# Fitting a nanobody to the strands and helix of a BolA protein

Exposed β-strands pose an awkward chemical problem: charged, polar and greasy side chains lie close together, so a binder must cover the nonpolar surface without stranding polar groups away from water. The target here, a bacterial BolA family transcriptional regulator, offered such a surface beside a helix. All structures and binding effects described below were computed, and none was measured.

Target sequence: MTFGEIRERIERELGEGTKAHIEGMPGVTADHVQGLIVSPQFEGKTMIACHRMVMQLFNTEIASNELHAFTFKTFTPEQYEQQFQQISVPGKG

Starting nanobody: DVQLQASGGGSVQAGGSLRLSCVASQNIAGAFSVGWYRQVPGSQRERVALIILSQIKYAGSVEGRFTISRDNAKNSIYLQMNNLKPEDSAVYYCRADADRDYWGQGTQVTVSS

The predicted pose of the binder on its target:
């Protein structure tokens, strides 16, 4: 799959307000995919549940090894703003 | 665990330049974000410059004066600081957000009038 195809499926399937940033991992081959996904659909969910919501969109491609290495982080819009504006002392993830 | 070591701080007169370096003990090329923060005693640590995937963001007070870069082959993050002002005086911390948040120990920057 191309990076654009991955982004478009995520943004379509997770719906309104979802933004996905999909890129190759720096310094590795193009078959390693890295993502950062912001969606209101992650509100009230555990990190594991959010991860599953994304991974299930690609079950076929994972099974066929068409999507081989995909790592990503998930955020609500509020979590994204908090993470990348002002940050308190070390140890906050 | 990844250890980050920050260096390159020091004392400089206003208008001067410094280059900060941050070396990681392990490969951080896959980190989702890397960057520099600064802290004045009694205040919260504030964002100075971040690389988030391929996007670069700067605090408004440093835009046009500071440049963040990374060298993945050297596991290093840099901050070039030009036209320094007394209000830039702080302890500068590097950060890498990979499997968890990693912070450097800080390097002091002091800018005198």
């Amino acid at each position: 799959m191309t990076f654009g195809e991955i982004r478009e499926r995520i943004e379509r399937e997770l719906g309104e307000g979802t933004k996905a940033h999909i890129e190759g991992m720096p310094g590795v081959t193009a078959d390693h995919v890295q993502g950062l996904i912001v969606s209101p659909q992650f509100e009230g969910k555990t990190m594991i549940a959010c991860h599953r919501m994304v991974m299930q969109l690609f079950n076929t491609e994972i099974a066929s090894n068409e999507l081989h290495a995909f790592t990503f982080k998930t955020f609500t819009p509020e979590q994204y703003e908090q993470q990348f504006q002002q940050i308190s002392v070390p140890g906050k993830g | 665990d990844v250890q980050l070591q920050a260096s390159g701080g020091g004392s400089v007169q206003a208008g001067g330049s410094l280059r900060l370096s941050c070396v990681a003990s392990q490969n951080i090329a896959g980190a989702f974000s890397v960057g520099w923060y600064r802290q004045v005693p009694g205040s919260q640590r504030e964002r100075v410059a971040l690389i988030i995937l391929s996007q670069i963001k700067y605090a408004g007070s440093v835009e046009g004066r500071f440049t963040i870069s990374r060298d993945n082959a050297k596991n290093s993050i840099y901050l070039q600081m030009n036209n320094l002002k007394p209000e830039d005086s702080a302890v500068y911390y590097c950060r890498a957000d990979a499997d968890r948040d990693y912070w450097g120990q800080g390097t002091q920057v002091t800018v005198s009038s």

Residues are numbered sequentially along each chain, without an antibody numbering scheme. In the starting model, the binder's Phe32 (CDR1) and Leu53 (CDR2) lay on the target's strands, while its Arg47, Leu50 and Ile52 met the helix at target Phe84. Binder Ser54 hydrogen-bonded to target Glu23, and binder Asp97 (CDR3) formed a salt bridge with target Lys73. Each trial was built on, and compared with, the best design so far, called the incumbent.

## The loops along the strands and the rim

Trial 1 introduced S54E/D97E, and predicted binding was much weaker. The variant had no reliable pose, so the fate of the bonds to target Glu23 and Lys73 could not be read. A glutamate at binder position 54 might repel Glu23, but the two substitutions could not be judged separately.

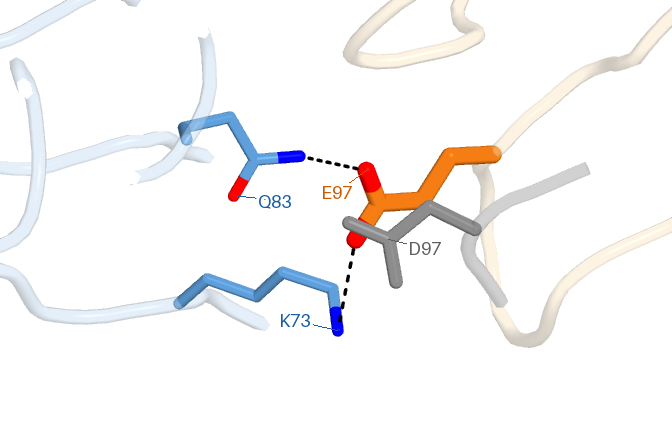
D97E beside target Lys73 and Gln83, with the old side chain in gray, the new one in orange and target residues in blue. Each close-up shows one of several predicted models, with close polar atoms joined by dashes; the discussion ignores those that don't recur across predictions.

In trial 2, S33T was predicted to impair binding. The binder's Ser33, in CDR1, had only grazed target Phe84, and the threonine variant could not be placed with confidence. The added methyl may have crowded the loop, though such a faint contact explained little.

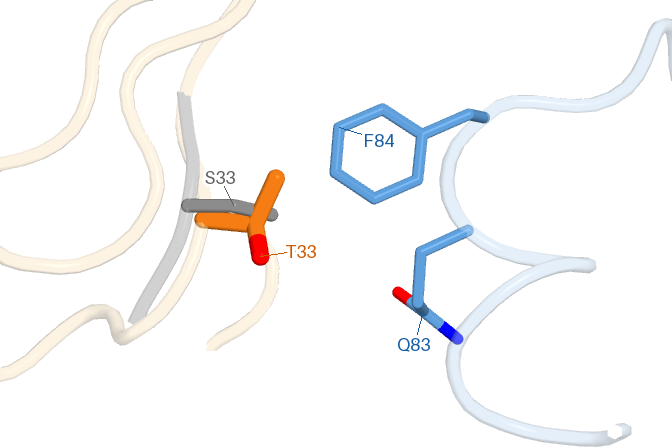
S33T near target Gln83 and Phe84.

Trial 3, S54L, ranked far lower and gave no dependable model of the complex. Binder Ser54 had bonded to target Glu23 through both backbone and side chain. Leucine lacks the hydroxyl and brings hydrocarbon bulk toward a carboxylate, which suggested that this spot needed a small hydrogen-bond donor.

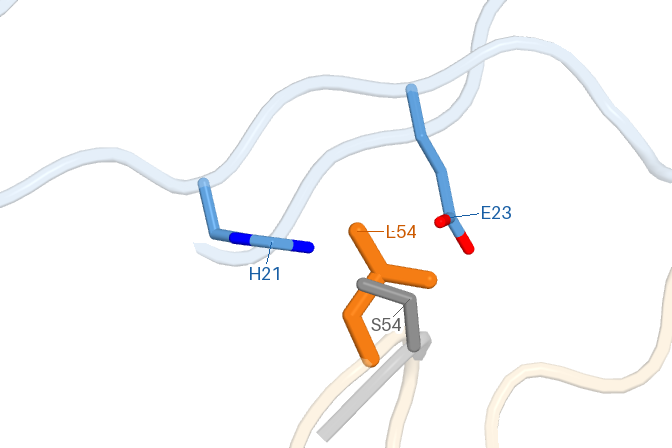
S54L with target His21 and Glu23.

With Q55M in trial 4, predicted binding was essentially unchanged. This CDR2 residue traded a hydrogen bond to target His21 for nonpolar contact with the same ring. The pose also shifted: binder Phe32 left target Thr71 and Phe72 and reached Leu36. The gains and losses apparently balanced, and the starting design remained the incumbent.

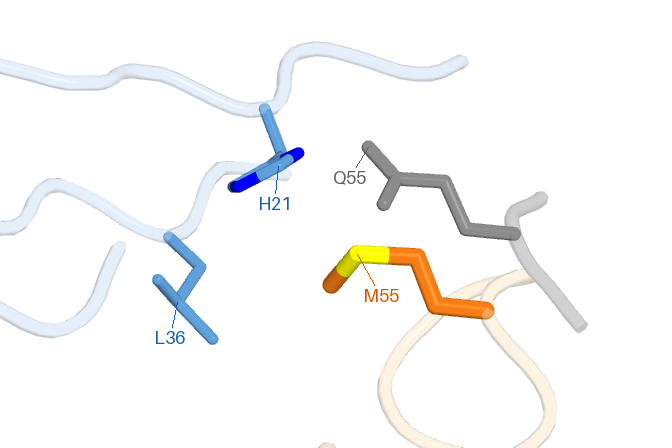
Q55M with target His21 and Leu36.

Trial 5 paired L53Y/D97K, with a strongly negative predicted effect. Binder Leu53 had rested against target His21, Glu23 and Gln34, but the variant's placement was uncertain. Tyrosine might have been too large there, and lysine at binder position 97 would have faced the like charge of target Lys73. Either could have been responsible.

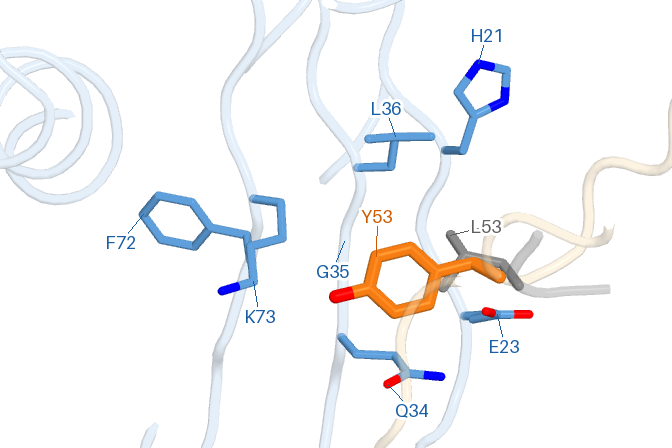
L53Y among target residues including His21, Glu23, Gln34 and Leu36.

A29T, in trial 6, ranked about level with the incumbent. In CDR1, alanine had just brushed target Pro26, whereas threonine sat more fully against it. Extra contact with this target loop seemed to be worth little, and the substitution was not kept.

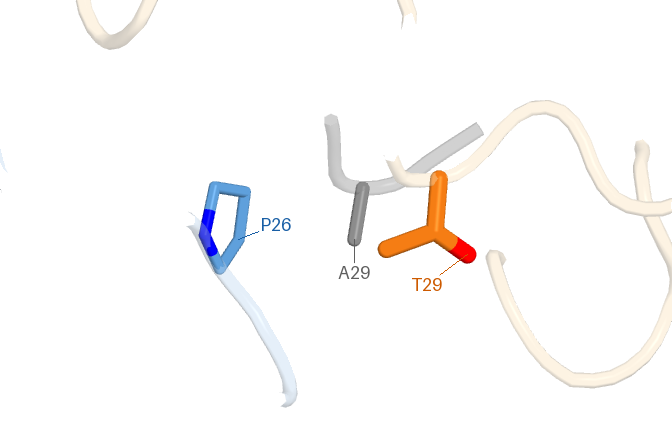
A29T next to target Pro26.

Trial 7 tested D101L, and the predicted effect was neutral. The binder's Asp101, in CDR3, had only a glancing contact with target Gln83, and leucine found no lasting partner. There was apparently little to lose at this position in the starting design.

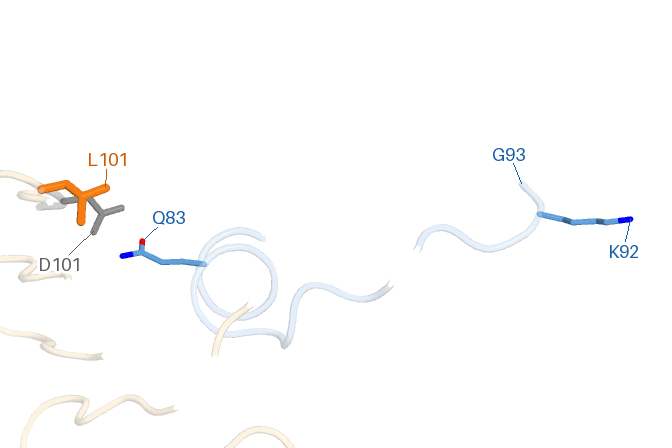
D101L with target Gln83, Lys92 and Gly93.

Q55N left predicted binding about the same in trial 8. The shorter amide gave up the hydrogen bond to target His21 and hardly reached the ring. Together with the methionine result, this implied that the bond was dispensable. The incumbent was still the starting design.

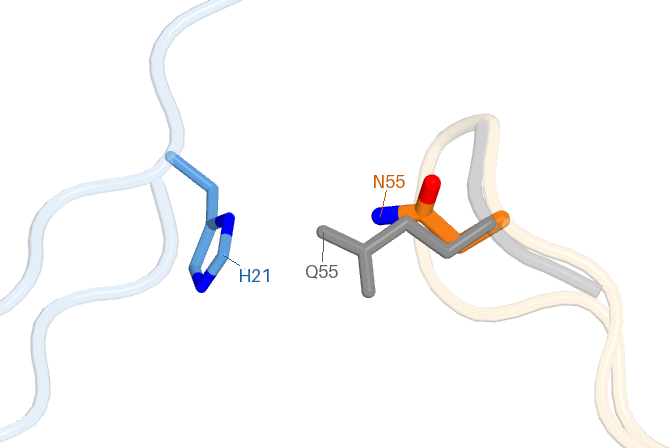
Q55N beside target His21.

## CDR3, between strand and helix

Trial 9 combined D97F/D99Q and was predicted to improve binding. Binder position 97 lost its salt bridge to target Lys73, and the new ring settled against target Phe75, Gln83 and Phe84. Binder Gln99 lightly met Lys73, where aspartate had made no consistent contact. Elsewhere, binder Phe32 reached target Leu36, while binder Arg47 and Gln55 lost hydrogen bonds.

Burying a ring among aromatic residues can repay more than an exposed salt bridge, which competes with water. That was a plausible explanation, although neither substitution was tested alone. The pair became the incumbent.

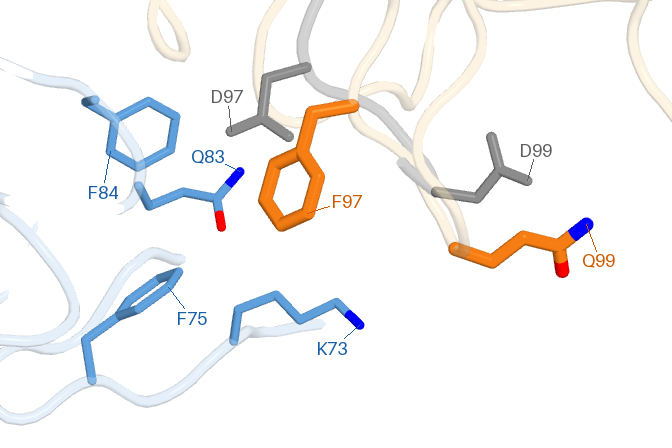
D97F/D99Q with target Lys73, Phe75, Gln83 and Phe84.

In trial 10, A98L gave stronger predicted binding. Like alanine before it, leucine only skimmed target Lys73, but its neighbors changed: binder Phe97 gained contact with Lys73, and binder Gln99 formed a backbone hydrogen bond to it. Binder Leu50 also regained target Phe84. Leucine may therefore have acted indirectly, by shaping CDR3. It was carried forward.

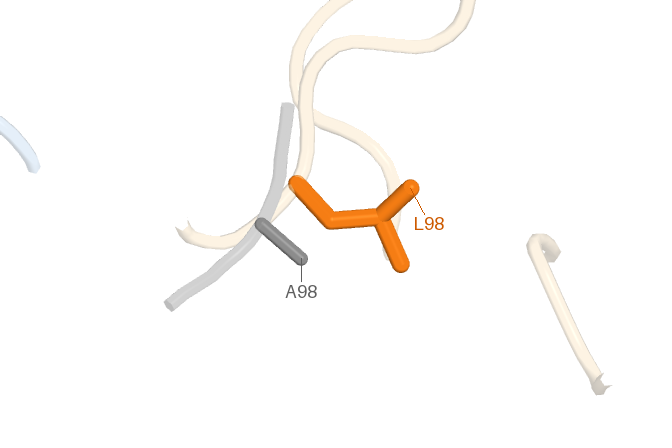
A98L, with no target residue close enough to be drawn.

The Q55R/R95K variant of trial 11 was expected to be a stronger binder. Binder Arg55 made a faint contact with target His21, where glutamine no longer had a steady one. At binder position 95, lysine lost arginine's hydrogen bond to the backbone of target Gln83 and stayed only loosely in touch. These contacts did not explain the gain or single out either substitution. Both joined the incumbent.

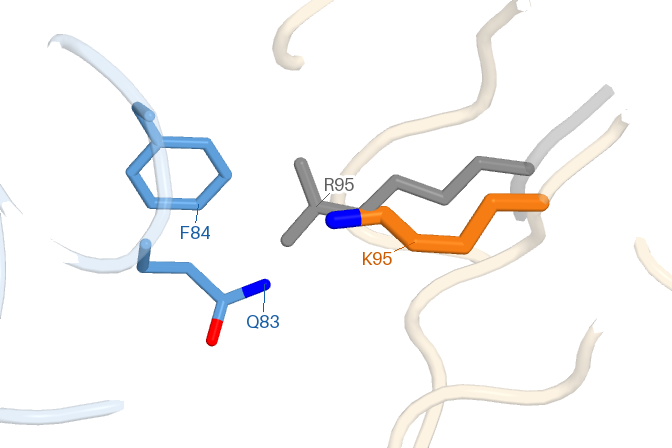
R95K near target Gln83 and Phe84.

Trial 12, L50I/K95A, ranked far lower. Binder Ile50 still lay against target Phe84, while Ala95 no longer reached target Gln83. Binder Leu98 gained a backbone hydrogen bond to target Lys73, but binder Phe97 lost both Lys73 and Phe75. One or both substitutions may have unsettled the seating of that ring.

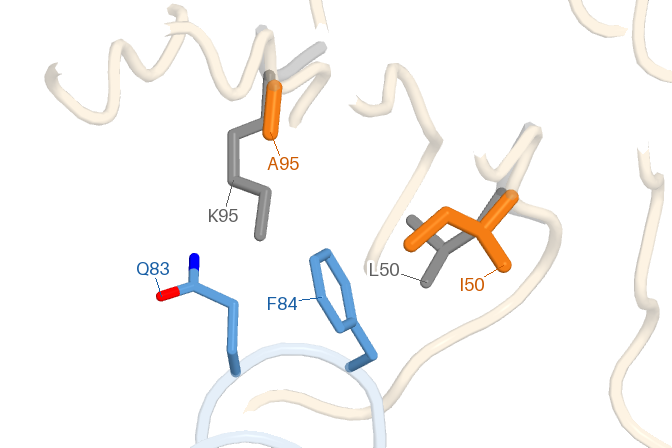
L50I/K95A with target Gln83 and Phe84.

## CDR1 and CDR2 on the sheet

For L53R, in trial 13, predicted binding was much weaker, and no trustworthy pose emerged. In the incumbent, binder Leu53 covered target His21, Glu23, Gln34 and Leu36. Although Glu23 offered an opposite charge, a long, strongly hydrated arginine was probably a poor replacement for a compact nonpolar group.

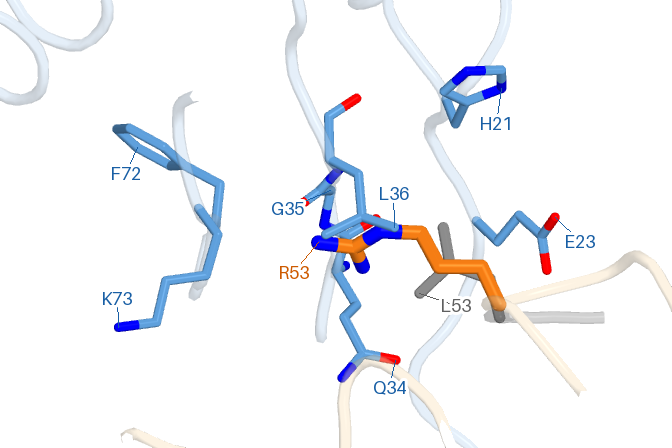
L53R laid onto the earlier design's pose, with target residues including His21, Glu23, Gln34 and Leu36.

Trial 14 brought in F32L/Q99E, which was predicted to impair binding severely. Binder Phe32 had spanned target Gln34, Leu36, Thr71, Phe72 and Lys73. Leucine kept Leu36 and Lys73 and reached Phe75, but let go of the rest. Binder Glu99 lost the backbone bond to Lys73 and formed no salt bridge in exchange, and the backbone bond from binder Gly30 to target Gln34 also disappeared. The blame could not be divided.

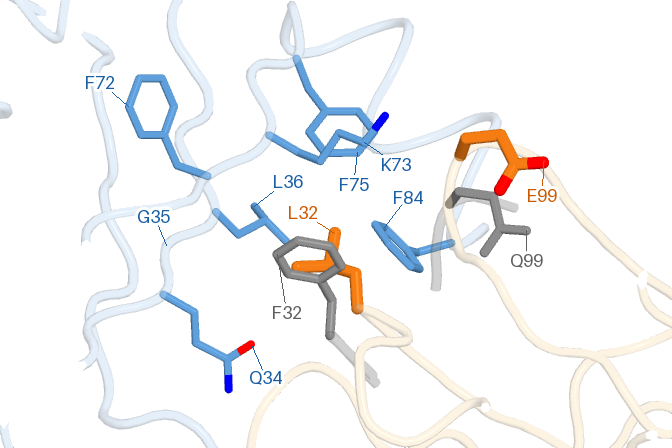
F32L/Q99E with target residues including Gln34, Leu36, Lys73 and Phe75.

F32M alone, in trial 15, also had a strongly negative predicted effect. Methionine retained only target Leu36 and Lys73. As in the preceding trial, binder Gly30 lost its bond to target Gln34, and binder Leu53 lost target Leu36. Hydrophobicity alone was evidently not enough: the broad, flat ring seemed to bridge the strands and hold its neighbors in place.

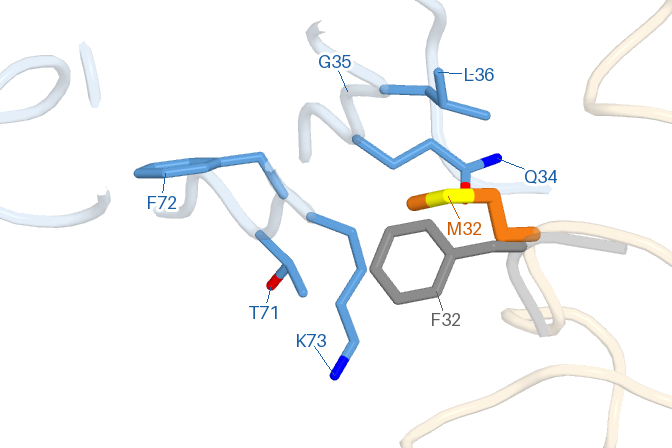
F32M with target residues including Gln34, Leu36, Thr71, Phe72 and Lys73.

Trial 16 made L53F, and the variant was expected to be a far weaker binder. Phenylalanine kept leucine's partners and added target Gly35, yet binder Phe32 lost target Gln34 and binder Arg47 lost target Gln85. The ring may have crowded its surroundings. A size limit would also fit the tyrosine and arginine variants.

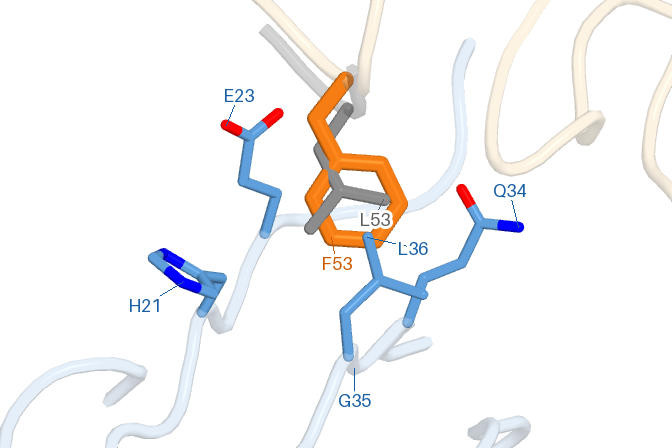
L53F against target His21, Glu23, Gln34, Gly35 and Leu36.

## Around target Gln83 and Glu23

In trial 17, D101V weakened predicted binding. Binder Asp101 by now hydrogen-bonded to target Gln83, which valine could only graze. Binder Lys95 gained a bond to the Gln83 backbone, but binder Arg47 lost target Gln85 and Ile87. The contrast with the neutral D101L may reflect context, since aspartate had no such bond to lose in the starting design.

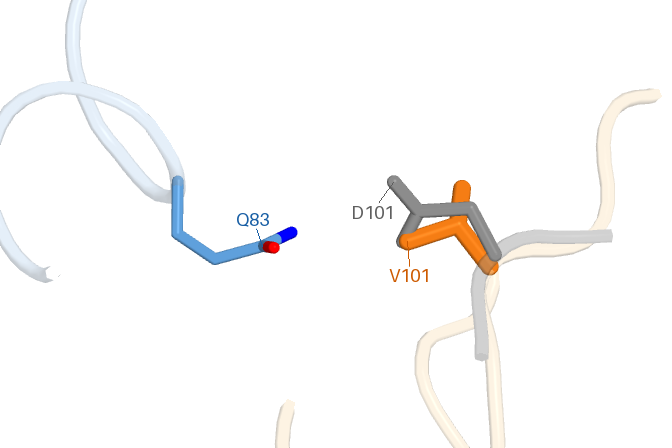
D101V beside target Gln83.

Trial 18 joined S54Q/L98P and ranked far lower. Binder Gln54 kept the backbone bond to target Glu23, but its side chain merely leaned on that residue instead of bonding to it. Binder Pro98 made no stable contact, and binder Phe97 lost target Lys73. Both the missing serine hydroxyl and proline's constraint on CDR3 were plausible causes.

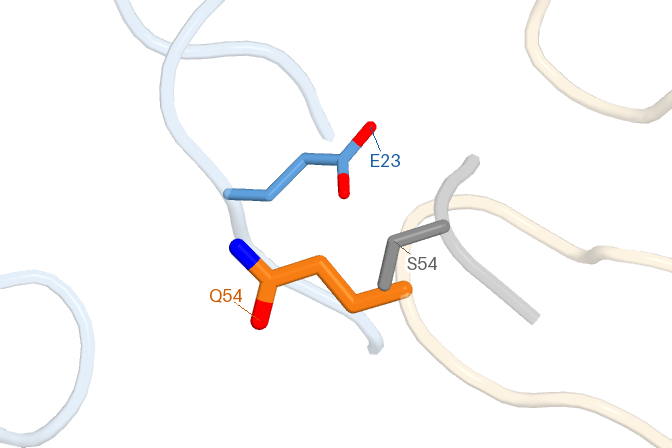
S54Q beside target Glu23.

## The interface as a whole

The best design was the incumbent from trial 11, carrying Q55R/R95K/D97F/A98L/D99Q. Its predicted binding was much stronger than that of the starting design, and its interface was modelled with confidence.

Final nanobody: DVQLQASGGGSVQAGGSLRLSCVASQNIAGAFSVGWYRQVPGSQRERVALIILSRIKYAGSVEGRFTISRDNAKNSIYLQMNNLKPEDSAVYYCKAFLQRDYWGQGTQVTVSS

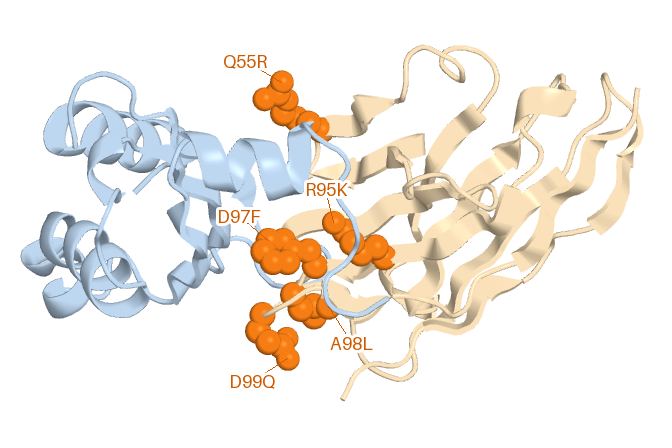
The final complex, with the target in pale blue, the binder in pale orange and side chains that differ from the start as orange spheres.

On the target's strands, the predictions favored a flat aromatic ring at binder position 32, a compact leucine at 53 and a serine at 54 to bond with target Glu23. The best design had a second ring, binder Phe97, between target Lys73, Phe75, Gln83 and Phe84, though that arrived together with Gln99, which came to form a backbone bond to Lys73. Leucine was favored over alanine at binder position 98, perhaps for loop shape.

Along the helix, binder Ser33, Leu50 and Ile52 covered target Phe84, and binder Arg47 lay against target Gln85 and Ile87. Binder Lys57 and Asp101 added hydrogen bonds to target Gln85 and Gln83, respectively. Binder positions 29 and 55 appeared tolerant of the substitutions tried.

The predictions argued against replacing the binder's ring at 32 with an aliphatic chain, enlarging 33, 53 or 54, or making 101 nonpolar once it had a hydrogen-bond partner. Alanine at 95, isoleucine at 50, proline at 98 and glutamate at 99 also deserved caution, although each was seen only alongside another substitution.